The binder covers a mostly helical face of large ribosomal subunit protein uL22 from the PVC group, along with adjoining loops and the edge of a sheet. This surface mixes hydrophobic side chains with charged ones. The binder is an antibody Fv, numbered sequentially along each chain.

Target: MEVQSELKYARISPLKAQPLARRLKGLSVGEALNIVKATRCKSAALIEKTLKAAVADVENNHKLSAEDFRVKSVAIDAGPGLKRFWSRSRGMVRPVRKRTSHVKVILETEQGGKE

Starting design: VH: QVQLPESGPRLVKPSETLSLTCSVSGESISNRYFAWTWIRQHPGKGLEWIGNINHSGSTDYSPSLKTRLTISIDTSKNQFYLRLNSATAADTAVYYCARGPDDNGGHPYLGSGMDVWGQGTTVTVSS VL: DIVMTQSPLSLPVTPGEPASISCRSSQSIQDPLGLYALDWYLQKPGQSPQLLIYLASLQYSGVPDRFSGSGSGTYFTLKISRVEAEDVGVYYCMQRFQNRLTFGQGTKVEIK

Folding the sequences together gives this model.
């Protein structure tokens, strides 16, 4: 059984977030939470937020114990460029692209069933 | 709850093979996130790592024991085993099995360490 | 091989007082994420070892808050803020930086 949570349009470079994201695979939920708290950086905070949302989904929507889940993956994908228009001069419009990332946490357990 | 009882002969004669079994209950030994570990403790001494094995049969052995040591796994019985050839009195110890995090292809050392231990079994090597 | 050296080897304590145990590694055990591959275990008299602290500073689930770990470089410390009688036993540090695990010699903590 898998439970997923995604934080879309996070303001983080995928390149900066990937090293931590790749290291969380296989950890228990408790271990992953401890590690992201200890790693004090912006990517850790965004991953922690996404991880906590997945935990809440496990416990509140699926009525399962998060203790029985492990991190299957933490994916950091490039999001669409957000087109923003900043003008330093009145009347001049220039597209400015802001990089975004999508943070996707997948938790898994061998316990089955949607209930 | 995960439990790891050790079993095997309590008395082994010198030059014979010391053989122990760890029976895993409450969890599948095929779980790809764990490594299954043997540790011993000589009388009045500290802990000594022997070796470990994961679900794929990949092993790591203590250099001091490697030439006499075989660790194996049987996923159908949910058990893993210790064989130590050519036993001597220096192998007299309490033997523990334990569960720890597996080296998942470049993600070593981030799990919680050895969080489940067996109760230990005493093996005496004497004539 | 990475040698782990504990100090002191014997630590008589008074209940209610703090206690501190050190462990030194013969080389770096730091992961690229800045975490240290060092665990602390307690073996109470007549029992199997139990995990207290992992990755130098992370508390294992269910371990009392009076236990804390810290360290940097090759020097690590386990602290007990207020020792209780149930805390007696032998404390071990263990490194798991590579595919070879090594324990410190142990620190025997006992009520004086």
């Amino acid at each position: 059984m898998e439970v997923q949570s995604e934080l879309k349009y996070a303001r983080i470079s995928p390149l900066k977030a990937q090293p931590l994201a790749r290291r969380l695979k296989g950890l228990s939920v408790g271990e992953a939470l401890n590690i992201v708290k200890a790693t004090r950086c912006k990517s850790a905070a965004l991953i922690e937020k996404t991880l906590k949302a997945a935990v809440a989904d496990v416990e509140n929507n699926h009525k399962l114990s998060a203790e029985d889940f492990r991190v299957k993956s933490v994916a950091i994908d490039a999001g669409p460029g957000l087109k923003r228009f900043w003008s330093r001069s009145r009347g001049m419009v220039r597209p400015v692209r802001k990089r975004t990332s999508h943070v996707k946490v997948i938790l898994e357990t061998e316990q089955g069933g949607k209930e | 709850q995960v439990q790891l009882p050790e079993s095997g002969p309590r008395l082994v004669k010198p030059s014979e093979t010391l053989s122990l079994t760890c029976s895993v209950s409450g969890e599948s030994i095929s779980n790809r996130y764990f490594a299954w570990t043997w540790i011993r403790q000589h009388p009045g001494k500290g802990l000594e790592w022997i070796g470990n094995i994961n679900h794929s049969g990949s092993t790591d052995y203590s250099p001091s024991l490697k030439t006499r040591l075989t660790i194996s796994i049987d996923t159908s019985k949910n058990q893993f085993y210790l064989r130590l050839n050519s036993a001597t009195a220096a192998d007299t110890a309490v033997y523990y099995c334990a569960r720890g995090p597996d080296d998942n292809g470049g993600h070593p050392y981030l799990g919680s360490g050895m969080d489940v231990w067996g109760q230990g079994t005493t093996v005496t090597v004497s004539s | 091989d990475i040698v782990m050296t504990q100090s002191p080897l014997s630590l008589p304590v008074t209940p209610g007082e703090p206690a501190s145990i050190s462990c030194r590694s013969s080389q770096s055990i730091q992961d690229p994420l800045g975490l240290y591959a060092l665990d602390w275990y307690l073996q109470k008299p007549g029992q199997s070892p139990q995990l207290l602290i992992y990755l130098a500073s992370l508390q294992y689930s269910g371990v009392p808050d009076r236990f804390s770990g810290s360290g940097s470089g090759t020097y690590f410390t386990l602290k007990i803020s207020r020792v209780e009688a149930e805390d007696v036993g032998v404390y071990y540090c263990m490194q798991r930086f590579q595919n070879r695990l090594t324990f410190g010699q142990g620190t025997k903590v006992e009520i004086k």

All structures and outcomes here come from prediction, and none from a bench measurement. Each variant is built on the current lead and compared with it.

## Heavy-chain G111R

Heavy-chain Gly111, in CDR-H3, just grazes target Leu27 and Glu31. G111R is predicted to be highly damaging, so the starting design remains the lead. The model cannot place this variant reliably. Arginine might seem a natural partner for target Glu31, but there may be no room for it, or the loop may need a backbone shape that glycine adopts more easily.

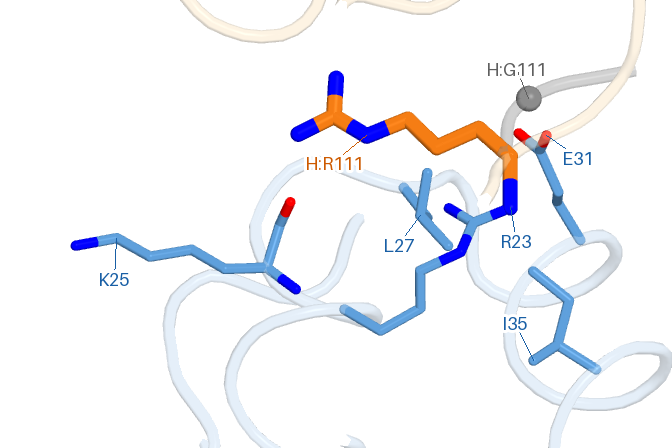
Heavy-chain G111R near target Arg23, Leu27, Glu31 and Ile35, with the old side chain gray, the new one orange and target residues blue. Here and below, any dashes link polar atoms that lie close in one sampled model; the text counts only contacts that most of the models share.

## Light-chain L35F

In CDR-L1, light-chain Leu35 makes only glancing contact with target Ile35. With L35F the modelled interaction gets stronger, and this becomes the current lead.

The phenylalanine rests against target Ile35 and Ala38, probably covering hydrophobic surface that leucine hardly reached. Elsewhere, heavy-chain Tyr109 gains hydrogen bonds to target Arg70 and the backbone of target Gly26, while light-chain Leu55 loses its packing against target Ile35. Some of the benefit may therefore come from the wider interface settling.

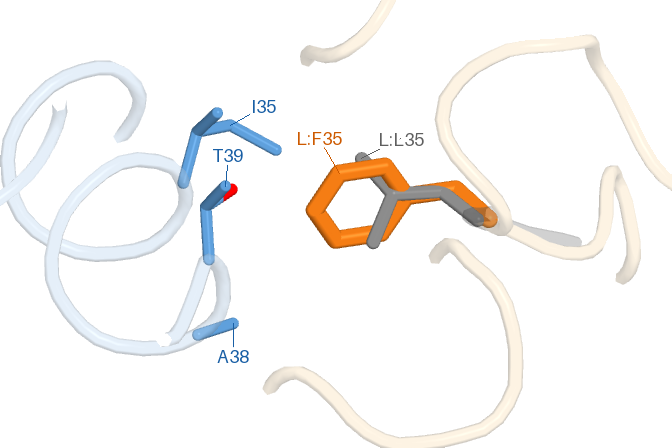
Light-chain L35F beside target Ile35, Ala38 and Thr39.

## Light-chain D31W

Light-chain Asp31, also in CDR-L1, forms a salt bridge with target Arg23. After D31W the modelled interaction gets much weaker, and the change is dropped. No dependable pose emerges. Tryptophan can stack against arginine, but here it removes the complementary charge and adds considerable bulk, and either could explain the loss.

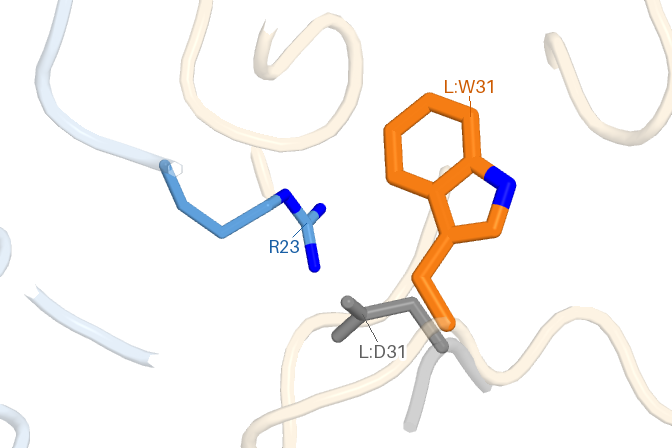
Light-chain D31W and target Arg23, overlaid on the lead's pose.

## Heavy-chain S112N + light-chain D31N

Heavy-chain Ser112 hydrogen-bonds to target Glu31 through both backbone and side chain, and light-chain Asp31 pairs with target Arg23. S112N + D31N is predicted to be very damaging and is not kept.

The binding mode becomes uncertain. Asparagine can still make hydrogen bonds, but it is longer than serine and lacks aspartate's charge. Both polar contacts could suffer, and this variant cannot say which matters more.

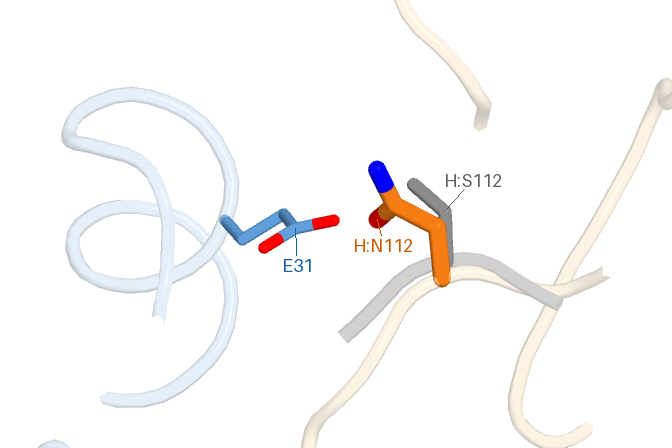
Heavy-chain S112N and target Glu31, overlaid on the lead's pose.

## Heavy-chain F34Y + N104Y

Heavy-chain Phe34, in CDR-H1, lies against target Arg70, while heavy-chain Asn104, in CDR-H3, brushes target Arg23. F34Y + N104Y is predicted to be advantageous, and both changes enter the current lead.

Tyr34 now hydrogen-bonds to target Arg70, whereas Tyr104 has no consistent target contact. Heavy-chain Tyr109 also gains packing against target Glu31, and heavy-chain Arg99 no longer sits close to the like charge of target Arg70. The added hydroxyl at position 34 is an appealing explanation, but neither change is tested alone, so the credit belongs to the pair.

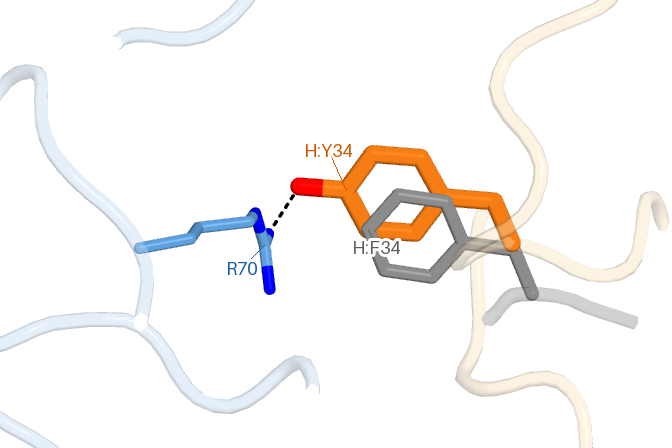
Heavy-chain F34Y beside target Arg70.

## Light-chain Y54F + L58D

Light-chain Tyr54, a framework residue, hydrogen-bonds to target Asn34. Light-chain Leu58, in CDR-L2, lightly touches target Asn34, Ile35 and Ala38. The modelled interaction gets far weaker with Y54F + L58D, leaving the lead unchanged.

The model finds no convincing arrangement. Phenylalanine lacks the hydroxyl that bonded to target Asn34, and aspartate would bring a charge to a largely nonpolar patch. Either or both may be responsible.

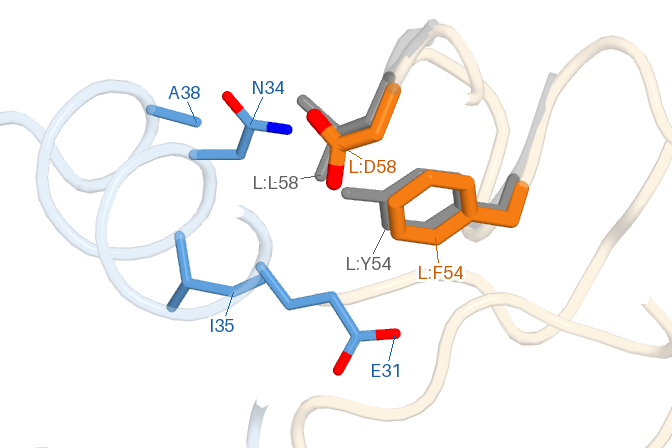
Light-chain Y54F + L58D near target Glu31, Asn34, Ile35 and Ala38, overlaid on the lead's pose.

## Heavy-chain L110I + light-chain D31E

Heavy-chain Leu110 nestles against target Arg23, Leu27 and Ile35, and light-chain Asp31 supplies the salt bridge to that same arginine. L110I + D31E preserves both hydrophobicity and charge. It is predicted to be severely damaging and is set aside.

With no reliable pose to inspect, geometry is the likely suspect. Isoleucine branches closer to the backbone than leucine, and glutamate holds its charge one carbon farther out than aspartate. At least one of these sites seems to need a close fit.

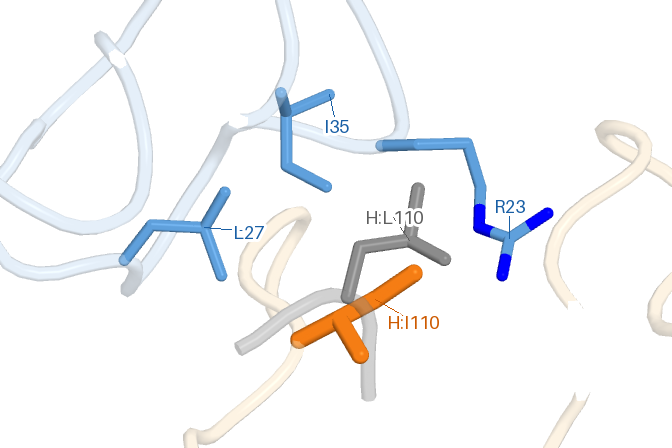
Heavy-chain L110I near target Arg23, Leu27 and Ile35, overlaid on the lead's pose.

## Light-chain L33W

Light-chain Leu33, in CDR-L1, sits against target Pro19, Leu20 and Arg23. L33W makes the modelled interaction much weaker, so leucine stays. The variant has no well-defined placement. Leucine already packs well here, and the broad, rigid indole ring probably overfills the space.

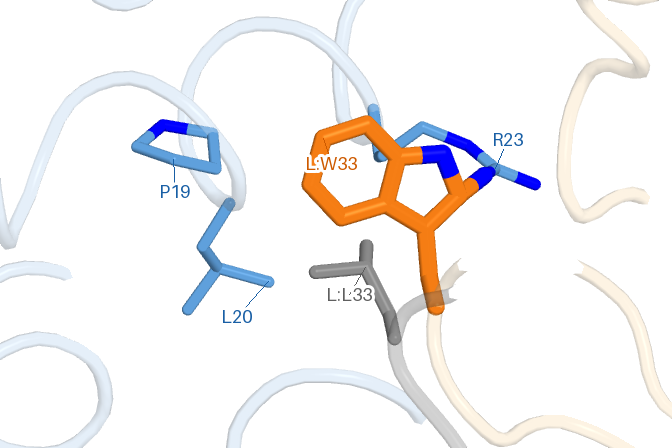
Light-chain L33W beside target Pro19, Leu20 and Arg23.

## Heavy-chain H107R + Y109R

Heavy-chain His107 leans on target Arg23. Heavy-chain Tyr109 packs against target Leu27 and Glu31 and hydrogen-bonds to target Glu31, Arg70 and the Gly26 backbone. H107R + Y109R is predicted to be strongly damaging, and the lead holds.

The binder shifts position. Arg107 ends up near the positive charge of target Arg23, and Arg109 trades the tyrosine's network for a hydrogen bond to the backbone of target Lys25. Heavy-chain Arg32 and Tyr33 lose their bonds to target Glu108, and heavy-chain Leu110 leaves target Leu27. There is new packing, of heavy-chain Ser112 on target Glu31 and light-chain Leu58 on target Ile35, but it does not compensate. Charge repulsion and the loss of the tyrosine plausibly both contribute.

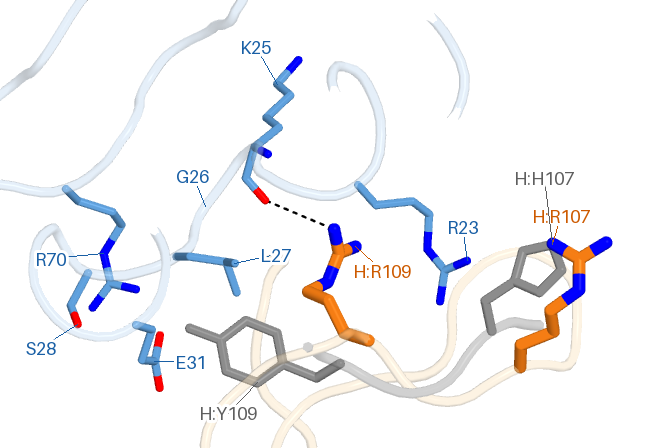
Heavy-chain H107R + Y109R near target Arg23, Lys25, Gly26, Leu27, Glu31 and Arg70.

## Heavy-chain Y109D + L110Q

Together, heavy-chain Tyr109 and Leu110 span the middle of the site, from target Arg70 across Gly26, Leu27 and Glu31 to Arg23 and Ile35. With Y109D + L110Q, the modelled interaction gets far weaker, and neither change is retained.

The model no longer settles on a pose. Aspartate cannot match tyrosine's reach and might repel target Glu31, while glutamine puts a polar amide against hydrophobic side chains. Their separate effects are unknown.

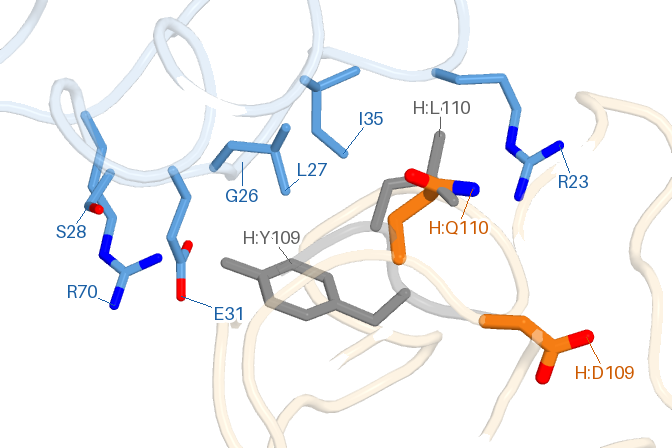
Heavy-chain Y109D + L110Q near target Arg23, Gly26, Leu27, Glu31, Ile35 and Arg70, overlaid on the lead's pose.

## Light-chain F35E

Light-chain Phe35 covers target Ile35 and Ala38. F35E is predicted to be highly damaging, so phenylalanine remains, and the variant yields no trustworthy complex. Burying a carboxylate against these side chains would cost its hydration without supplying a partner. The predicted order of phenylalanine, then leucine, then glutamate suggests that this spot rewards nonpolar surface.

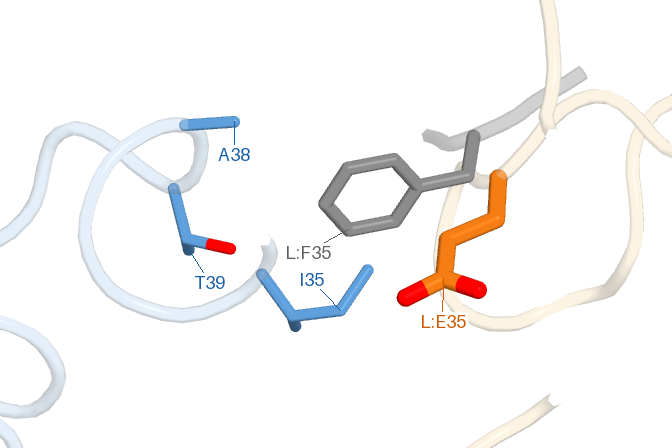
Light-chain F35E near target Ile35, Ala38 and Thr39, overlaid on the lead's pose.

## Light-chain D31E + L58F

Light-chain Asp31 pairs with target Arg23, and light-chain Leu58 skims target Asn34, Ile35 and Ala38. D31E + L58F leaves the modelled interaction much weaker and is discarded.

Again the placement is unresolved. Both variants containing D31E fare badly, which casts suspicion on the longer acid. It never appears alone, though, and crowding by the ring at position 58 is also possible.

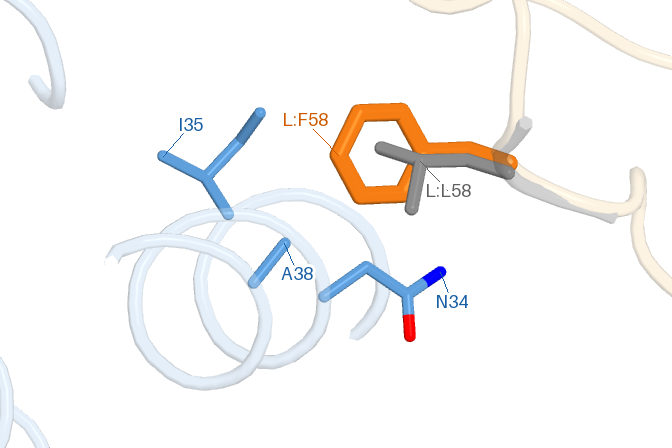
Light-chain L58F near target Asn34, Ile35 and Ala38, overlaid on the lead's pose.

## Heavy-chain Y33E

Heavy-chain Tyr33, in CDR-H1, lies against target Gly26 and Arg70 and hydrogen-bonds to target Glu108. Y33E is predicted to be very damaging, and tyrosine is kept. No credible pose remains. Glutamate could in principle pair with target Arg70, but it gives up the ring's packing and probably sets an acid beside target Glu108.

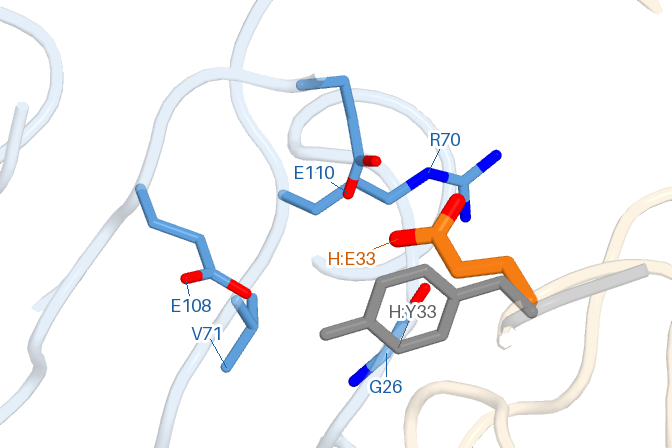
Heavy-chain Y33E near target Gly26, Arg70, Glu108 and Glu110, overlaid on the lead's pose.

## Heavy-chain Y34W + P108E

Heavy-chain Tyr34 hydrogen-bonds to target Arg70, and the backbone of heavy-chain Pro108 does the same with target Arg23. The modelled interaction gets far weaker with Y34W + P108E, so neither is carried forward.

The model cannot position this variant with confidence. Tryptophan is bulkier and lacks the hydroxyl, while removing proline may loosen the loop that presents the backbone to target Arg23. The two possibilities cannot be separated here.

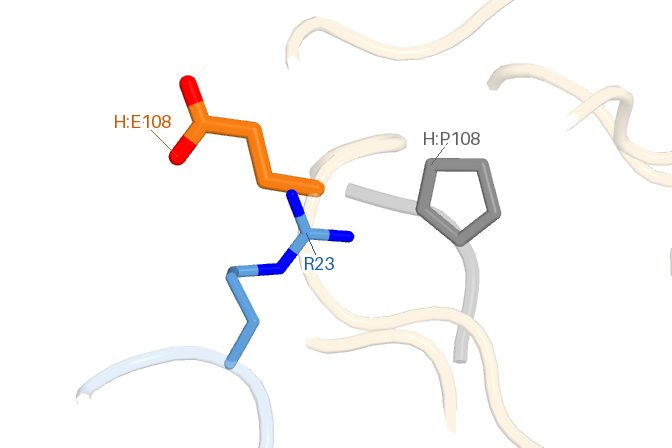
Heavy-chain P108E and target Arg23, overlaid on the lead's pose.

## What the predictions favor

The best design carries light-chain L35F and heavy-chain F34Y + N104Y. Its modelled interaction is much stronger than that of the starting design, although confidence in the interface is only moderate.

Final design: VH: QVQLPESGPRLVKPSETLSLTCSVSGESISNRYYAWTWIRQHPGKGLEWIGNINHSGSTDYSPSLKTRLTISIDTSKNQFYLRLNSATAADTAVYYCARGPDDYGGHPYLGSGMDVWGQGTTVTVSS VL: DIVMTQSPLSLPVTPGEPASISCRSSQSIQDPLGFYALDWYLQKPGQSPQLLIYLASLQYSGVPDRFSGSGSGTYFTLKISRVEAEDVGVYYCMQRFQNRLTFGQGTKVEIK

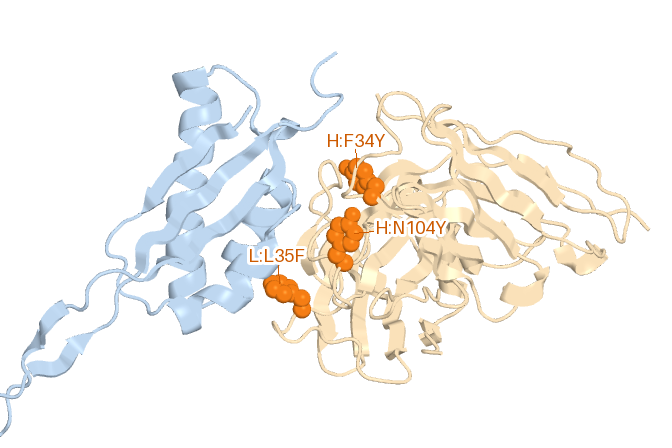
The final complex, with the target pale blue, the binder pale orange and side chains that differ from the start as orange spheres.

The predictions favor fitted hydrophobic side chains along the helices: light-chain Phe35 on target Ile35 and Ala38, light-chain Leu33 on target Pro19 and Leu20, and heavy-chain Leu110 among target Arg23, Leu27 and Ile35. Target Arg23 is also met by a short acid, light-chain Asp31, and by heavy-chain His107 and the Pro108 backbone.

Tyrosine suits the mixed parts of the surface, where a ring can pack and a hydroxyl can bond. Heavy-chain Tyr33, Tyr34 and Tyr109 gather around target Arg70, and light-chain Tyr54 reaches target Asn34. Heavy-chain Ser112 offers a small donor to target Glu31, and heavy-chain Arg32 pairs with target Glu108.

The predictions argue against charge on the hydrophobic patch, like charges near target Arg23 or Glu108, and large side chains at light-chain 31 and 33 or heavy-chain 111. Even conservative swaps at established contacts look risky, though those were tested only in pairs.